# Reshaping a nanobody against interleukin-1

An arginine projects from a helix in this site on interleukin-1 from the squirrel family (Sciuridae), offering both a positive charge and a long side chain to lean against. Strands bearing aromatic, aliphatic and polar residues make up much of the remaining surface.

Target sequence: MCSLPMAKYYIIKDADQKALYTRDGQLLVGDPDTADCSAEKICVLPNRDLDRAKVPILLGLQGGSRCLACVQTEEGPSLQLEDVNIEDLYKGGERATRFTFFQSSLGSAFRLEAAACPGWFLCGPEEPQQPVRLAKESEPSARTEFYFEQSR

Starting nanobody: EVQLVESGGGVVQPGRSLRLSCAASGFFIFFQIMHWVRQAPGKGLEWIGNILNDESTNYNPSLKSLVTISRDDSTNTLYLQMNSLRAEDTAIYYCARSNGLYDPLDYWGKGTLVTVSS

Here is the predicted structure of the unmutated complex.
């Protein structure tokens, strides 16, 4: 569990009210009312080294022991889950760009743009059993709108 | 539904201090840039300052020594502390939000009136 007192924990849901959750090392979406889809309490911290005007945040799983990352590959941007302590990203003088998302709002919904891969956004999967992915802003029907709920 | 509700205004004597509150609902202030703006009678809007998601603050230089902006994420409430109040601080005080530093202020409260008089 993240020990920093300023860390905030949220449940993230998509437009269909399916929650992000972790299973077998993958980040998925599912109905939080089922026993198999316990919503992930996502640890959120600001990235203090990037453009603050764009609301840069870090997103941690499993109490902040694994973080969402965008990695540019030969096949394009890829969402990865990396074993890194979110507190080290927050405290360090290291560049945390691949772990950073710019949060923007549209009404009560928000989108998460990967700082390392501009123009690519966190996106719900095409199929319910597939992991959360990245999608270009231009991709038609991409599920890039999400909602925060306060975690207790 | 996004709402901002200011409170804490009223009549106060010069030289005194006052703290205004802005209760937010429909969003979490942690993810937004929050601003205070005021409008004195017969005058235009005057930006007071803001607070970013990492709690860093920026202030109108003419007001910097008189004000402090803070927030409480657990109650989703923005604050404006004002010290050494003067008659010219009489104004309606608004809280507002923006998605980014250079974005427009998209939601505003109704304001709270502060009157500084002896």
């Amino acid at each position: 569990m993240c020990s920093l007192p300023m860390a905030k924990y949220y449940i993230i849901k998509d437009a269909d009210q399916k929650a992000l959750y972790t299973r077998d090392g993958q980040l998925l979406v599912g109905d939080p009312d089922t026993a198999d889809c316990s919503a992930e309490k996502i640890c959120v911290l600001p990235n203090r080294d990037l453009d603050r005007a764009k609301v840069p945040i870090l997103l941690g799983l499993q109490g902040g022991s694994r973080c969402l990352a965008c990695v540019q590959t030969e096949e394009g941007p890829s969402l990865q889950l990396e074993d890194v302590n979110i507190e080290d990203l927050y405290k360090g003088g290291e560049r945390a760009t691949r772990f950073t998302f710019f949060q923007s709002s549209l009404g009560s919904a928000f989108r998460l743009e990967a700082a390392a891969c501009p123009g690519w956004f966190l996106c719900g999967p095409e199929e319910p059993q597939q992991p959360v992915r990245l999608a270009k802003e231009s991709e038609p029907s991409a599920r890039t709108e999400f909602y925060f709920e306060q975690s207790r | 539904e996004v709402q901002l509700v200011e409170s804490g205004g009223g009549v106060v004597q010069p030289g005194r201090s006052l703290r205004l509150s802005c209760a937010a609902s429909g969003f979490f202030i942690f993810f937004q840039i929050m601003h205070w703006v005021r409008q004195a009678p017969g005058k235009g809007l005057e930006w007071i300052g803001n607070i970013l998601n990492d709690e860093s603050t920026n202030y109108n230089p003419s007001l910097k020594s008189l004000v402090t902006i803070s927030r409480d994420d657990s109650t989703n409430t923005l604050y404006l502390q004002m010290n050494s109040l003067r008659a010219e601080d009489t104004a309606i005080y608004y809280c507002a939000r923006s998605n980014g530093l250079y974005d427009p202020l998209d939601y505003w409260g109704k304001g709270t009136l502060v009157t500084v008089s002896s």

Every structure and binding effect described here is a computational prediction rather than a measurement. Numbering runs sequentially along each chain, not by an antibody scheme. Each variant makes one replacement in the baseline, the best binder so far.

1. Does D54→F, in the binder's CDR2, give tighter binding than the starting design? No, predicted binding is weaker. D54 rests against the target's P46 and forms a salt bridge with its helical arginine, R52. Phenylalanine removes the charge and adds bulk, but the variant has no reliable modelled position to show which matters.

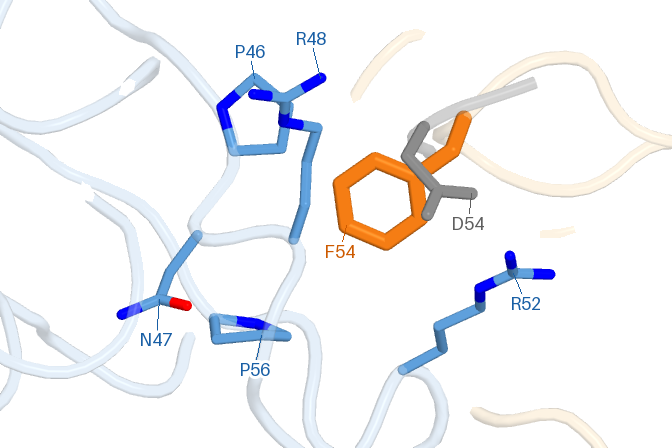
D54→F near target P46 and R52, with the old side chain gray, the new one orange and target residues blue. Each close-up shows one of several predicted models, with close polar atoms joined by dashes; the text counts only contacts that most of the models share.

2. Would ordering F31→L, in CDR1, give you a better binder? No, expect an equivalent one. F31 touches the target's Y10, V44, Q103 and F148, whereas leucine keeps only F148. New contacts from binder V2 to target G107 and binder F30 to target Y10 may compensate. The baseline stays.

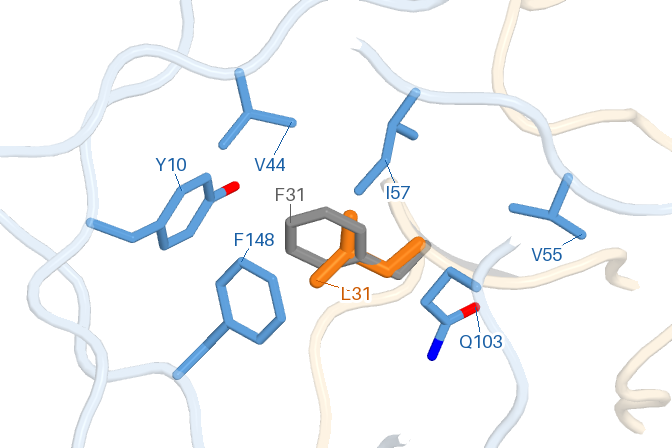
F31→L near target Y10, V44, Q103 and F148.

3. What does F31→S do to binding? It is predicted to impair it. Serine puts a small hydroxyl group where the ring meets the target's Y10, V44 and F148. A polar group may suit this greasy patch poorly, though the new contacts are uncertain.

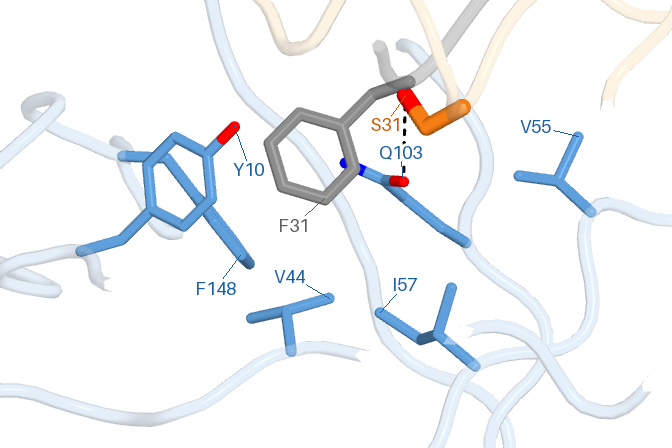
F31→S near target Y10, V44 and F148.

4. Does R97→Q, in CDR3, do anything to binding at all? Yes, it weakens it in the prediction. R97 donates a hydrogen bond to the backbone of target G107. The shorter, neutral glutamine may fail to reach, but no dependable complex emerges to confirm that.

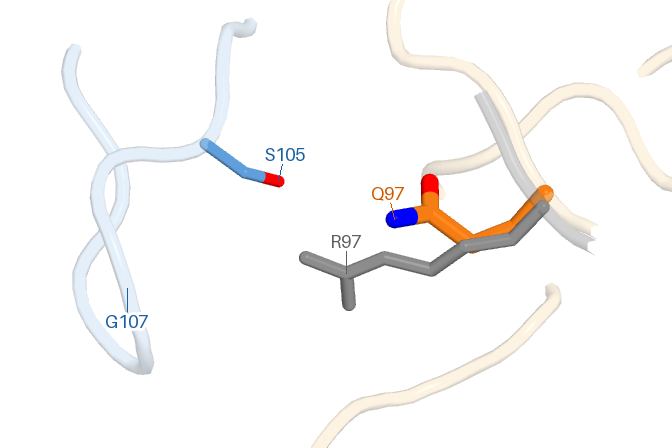
R97→Q near target S105 and G107.

5. What is the net effect of L52→F, in CDR2? A predicted gain in binding, and this variant becomes the baseline. Both side chains lie against target R52, but an aromatic face may suit arginine's flat, charged end better. Binder N53 also gains a hydrogen bond to the backbone of target P56, while binder D54 loses its packing and salt bridge with R52.

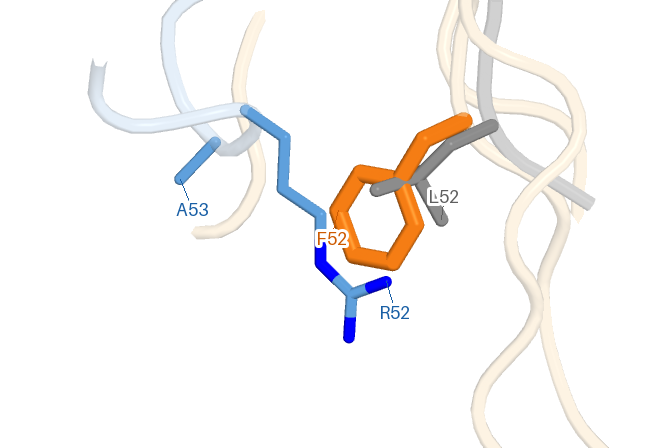
L52→F beside target R52 and A53.

6. Does the Q32→L variant bind more tightly than the baseline? No, computed binding is essentially unchanged. This CDR1 glutamine forms a hydrogen bond with target S105, which leucine only grazes. The bond appears dispensable, perhaps because water can satisfy the same groups. Q32 stays.

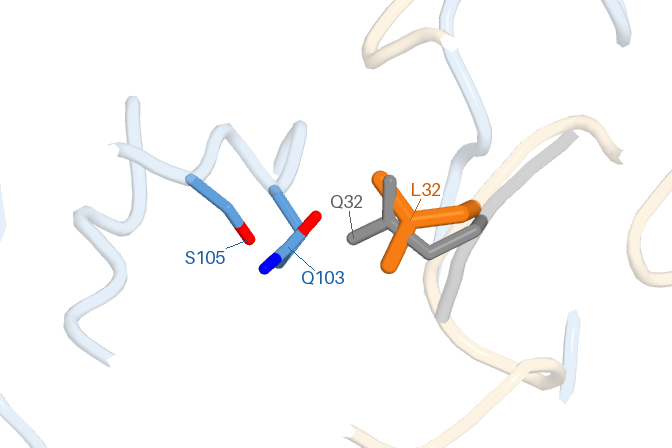
Q32→L near target Q103 and S105.

7. Would D54→F, now alongside binder F52, give you a better binder? No, it is predicted to be far worse. In this baseline D54 sits against target P46 without a salt bridge to R52, so losing that bridge cannot be the explanation. The variant cannot be placed reliably, but poor tolerance of a bulky ring would fit both results here.

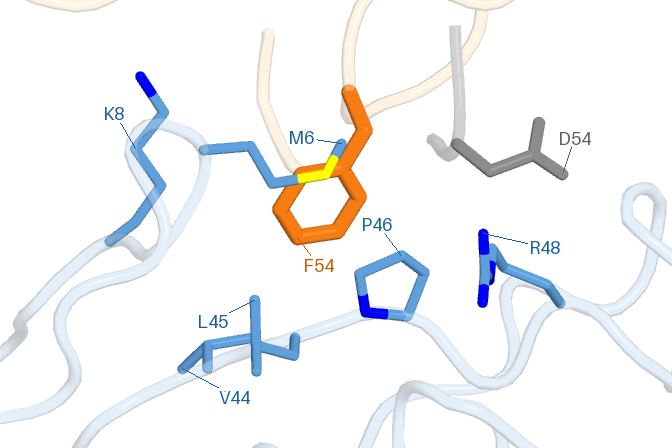
D54→F near target K8, V44, P46 and R48.

8. How does N53→W, in CDR2, affect binding? It greatly impairs predicted binding. Asparagine nestles against target V55 while bonding to the backbone of P56. Tryptophan is much larger and probably cannot reproduce that close polar fit, although its own arrangement is unresolved.

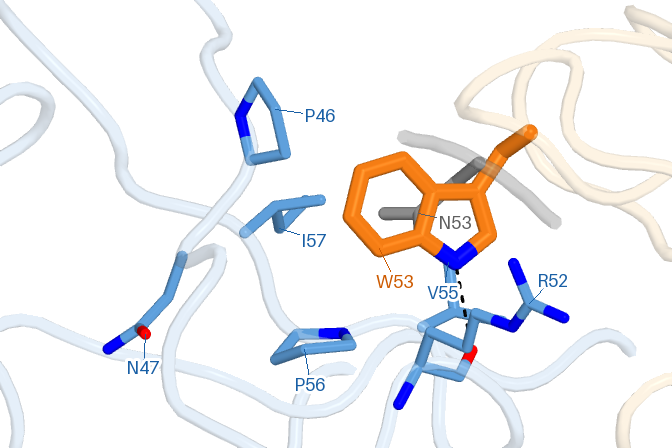
N53→W near target V55, P56 and I57.

9. Does F28→D, in CDR1, change binding at all? Yes, modelled binding is much weaker. F28 covers the target's Y10, F148, E149 and Q150. No trustworthy placement emerges for the variant, but burying a carboxylate beside aromatic rings and the acidic E149 is likely to be costly.

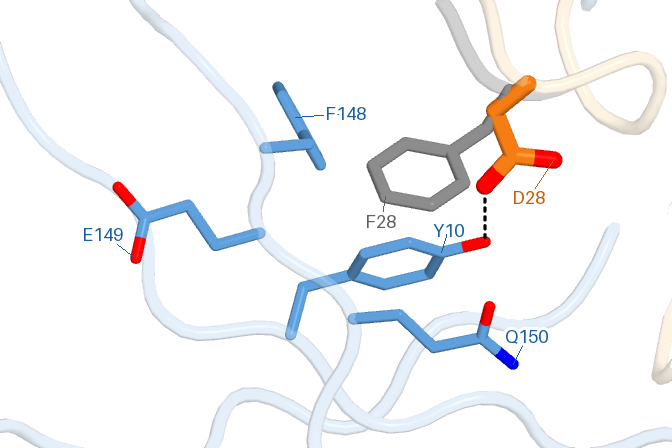
F28→D near target Y10, F148, E149 and Q150.

10. What is the net result of S56→T, in CDR2? No net effect is predicted. Threonine preserves serine's hydrogen bond to target R52 and adds packing against it, while binder D54 regains its salt bridge. Extra contacts need not mean an advantage, and S56 stays.

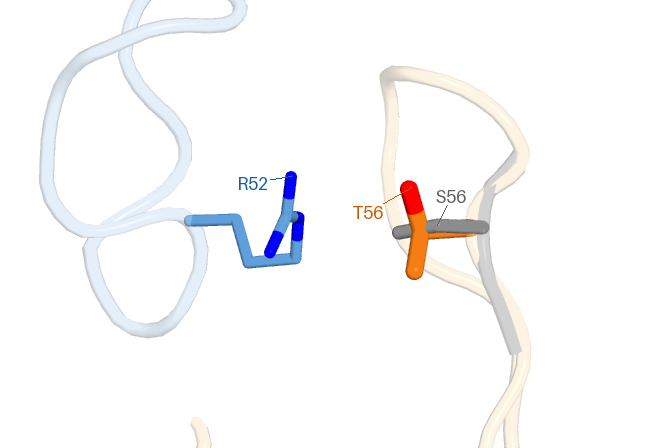
S56→T beside target R52.

11. Does the binder hold its target more tightly with F52→E? No, predicted binding is far weaker. Glutamate might seem a natural partner for target R52, yet the variant has no convincing bound arrangement. Since leucine and phenylalanine both lie against that arginine, this position probably needs a nonpolar surface more than an opposite charge.

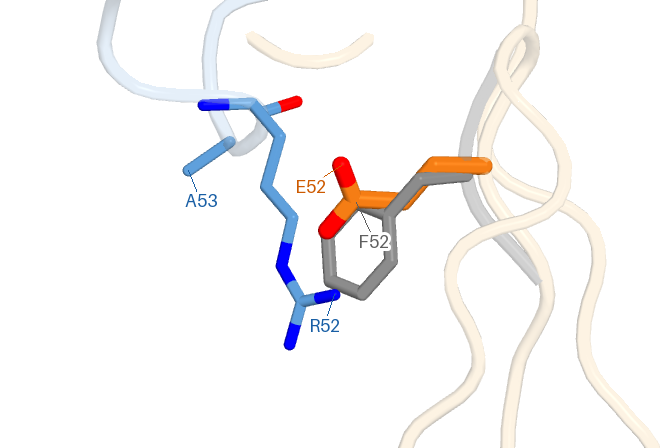
F52→E laid onto the earlier design's pose, beside target R52 and A53.

12. Would ordering F31→L on the F52 baseline give you a better binder? Yes, a better one is predicted, and it becomes the baseline. Leucine gives up the target's Y10 and V44, keeps I57 and F148, and reaches F110. Packing against target Q103 gives way to a hydrogen bond from the binder's backbone. The same replacement is neutral in the starting design, so its value appears to depend on the rest of the interface.

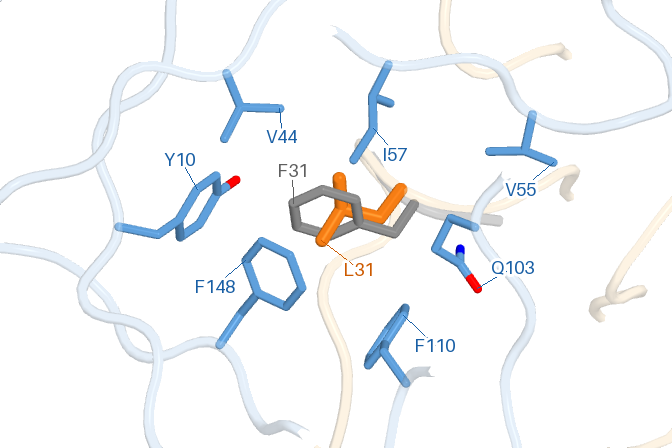
F31→L near target I57, Q103, F110 and F148.

13. What does F28→H do to binding? It impairs it in the prediction. Histidine retains the target's Y10, F148 and Q150, loses E149, and adds a hydrogen bond to the F148 backbone. That bond may not repay the cost of stripping water from a more polar ring.

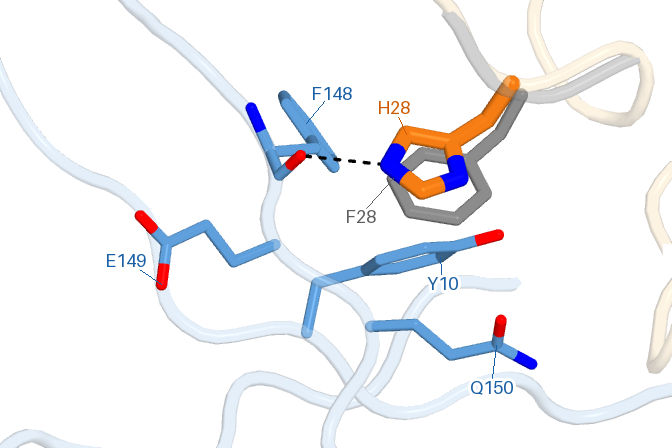
F28→H near target Y10, F148 and Q150.

14. Does F28→M make any difference to binding? Not really, it is computed to be neutral. Of the ring's target partners, methionine keeps only Y10. Elsewhere, binder N58 gains a hydrogen bond to target R52, and binder F30 loses touch with target P46. Nonpolar character may matter more than aromaticity at position 28. The baseline stays.

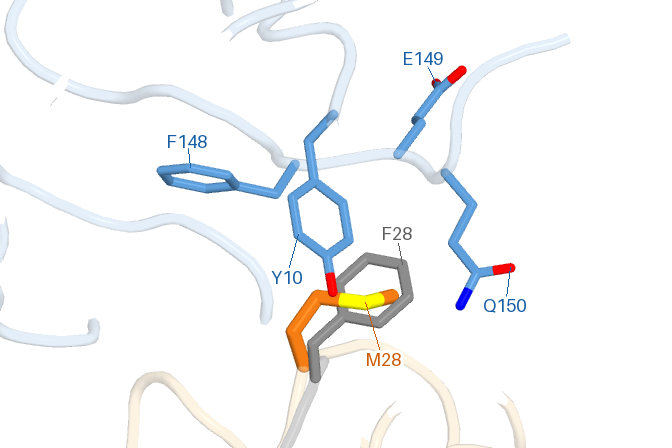
F28→M near target Y10, F148 and Q150.

15. On balance, what comes of S56→G? No net change in predicted binding. Glycine loses the hydrogen bond to target R52 and hardly reaches it. Binder D54 recovers its salt bridge to that arginine, which may offset the loss. S56 remains, though its hydroxyl seems optional.

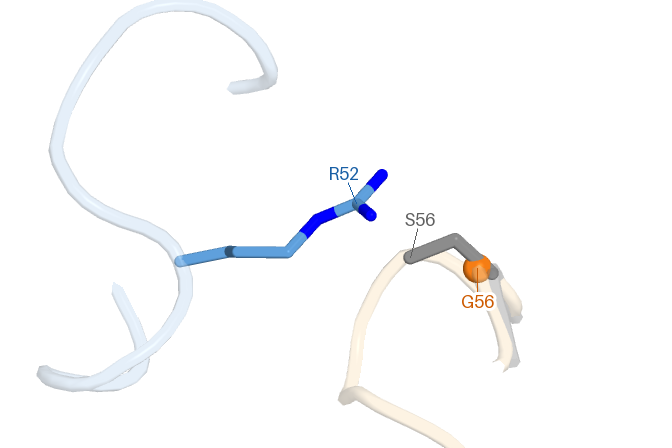
S56→G beside target R52.

16. Does the L31→G variant bind more tightly than the baseline? No, modelled binding is about the same. Glycine loses leucine's packing against target I57, F110 and F148 and the bond to Q103, merely brushing V55 and Q103. Binder F30 also loses target P46. The contacts do not explain why this costs so little. L31 stays.

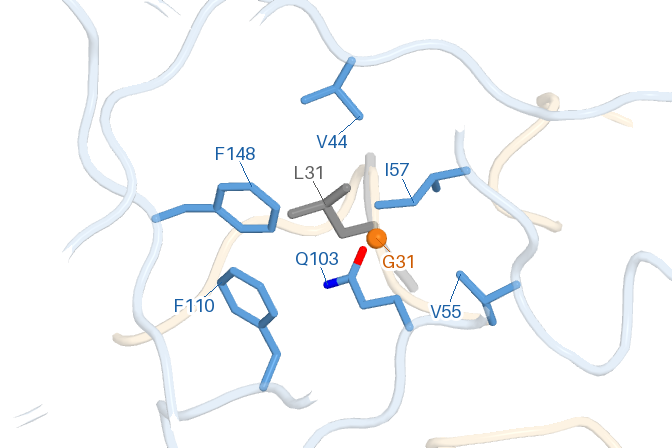
L31→G near target V55, I57, Q103, F110 and F148.

17. Would N58→D, in CDR2, give you a better binder than you have now? Yes, according to the prediction, and it becomes the baseline. Asparagine only skims target R52, whereas the similarly sized aspartate forms a salt bridge with it. That pairing plausibly outweighs the lost contact between binder F30 and target P46.

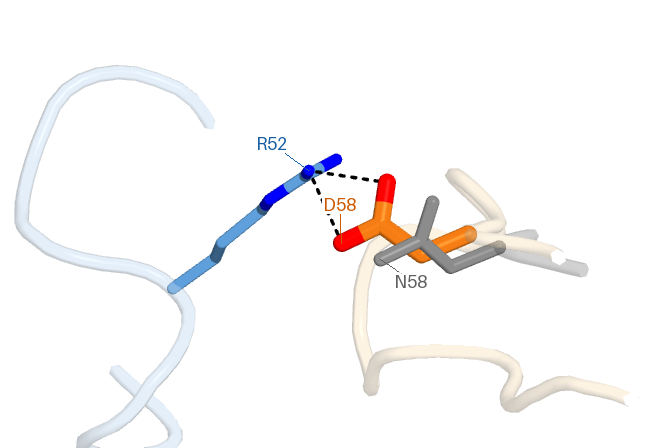
N58→D beside target R52.

18. How does F28→P affect binding? It enhances predicted binding and is carried forward. Proline keeps the target's Y10 and F148, leaves E149 and Q150, and adds F110. Binder F27 now also meets F110, and binder F30 reaches target L45 and P46. The compact, nonpolar ring restricts the backbone and may help seat CDR1 as a whole.

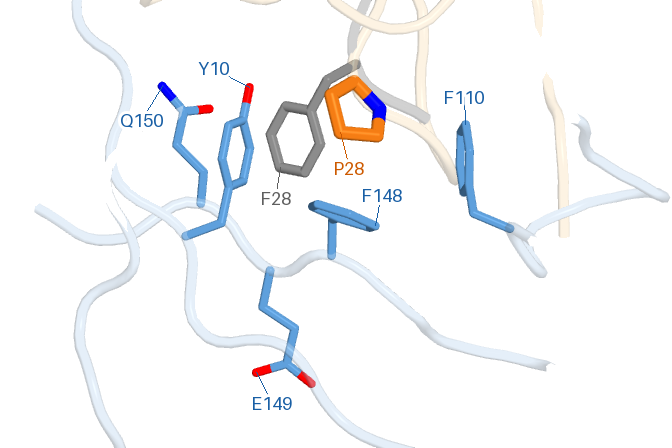
F28→P near target Y10, F110 and F148.

The best design overall combines F28→P, F31→L, L52→F and N58→D, and is predicted to bind far better than the starting nanobody, in a confidently modelled complex.

Final sequence: EVQLVESGGGVVQPGRSLRLSCAASGFPIFLQIMHWVRQAPGKGLEWIGNIFNDESTDYNPSLKSLVTISRDDSTNTLYLQMNSLRAEDTAIYYCARSNGLYDPLDYWGKGTLVTVSS

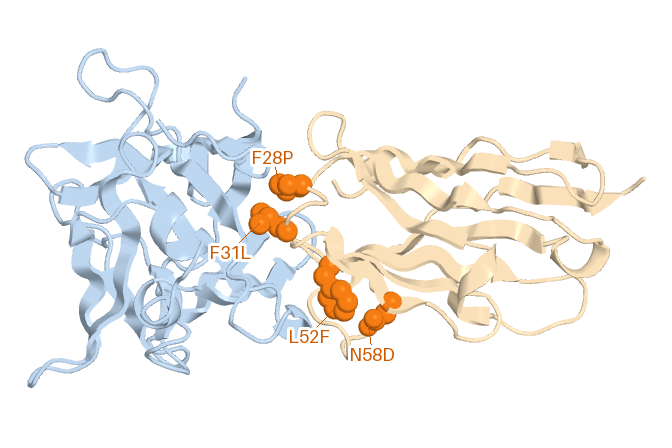
The whole final complex, with the target pale blue, the binder pale orange and side chains that differ from the start as orange spheres.

What does this target want from a binder? Over its aromatic patch of Y10, F110 and F148, the predictions favor a nonpolar residue at binder position 28: proline does best, phenylalanine and methionine serve, and histidine and especially aspartate fare worse. At binder position 31 they favor leucine once F52 is present, although glycine does about as well. Serine there is unfavorable in the starting design.

Around target R52, the predictions favor an aromatic ring at binder position 52 and aspartate at 58, with glutamate to be avoided at 52. Where a charge sits evidently matters as well as its sign. They also favor keeping the binder's small, polar N53 and D54 over large aromatics, and its R97 over glutamine beside target G107. Binder positions 32 and 56 tolerate the replacements tried.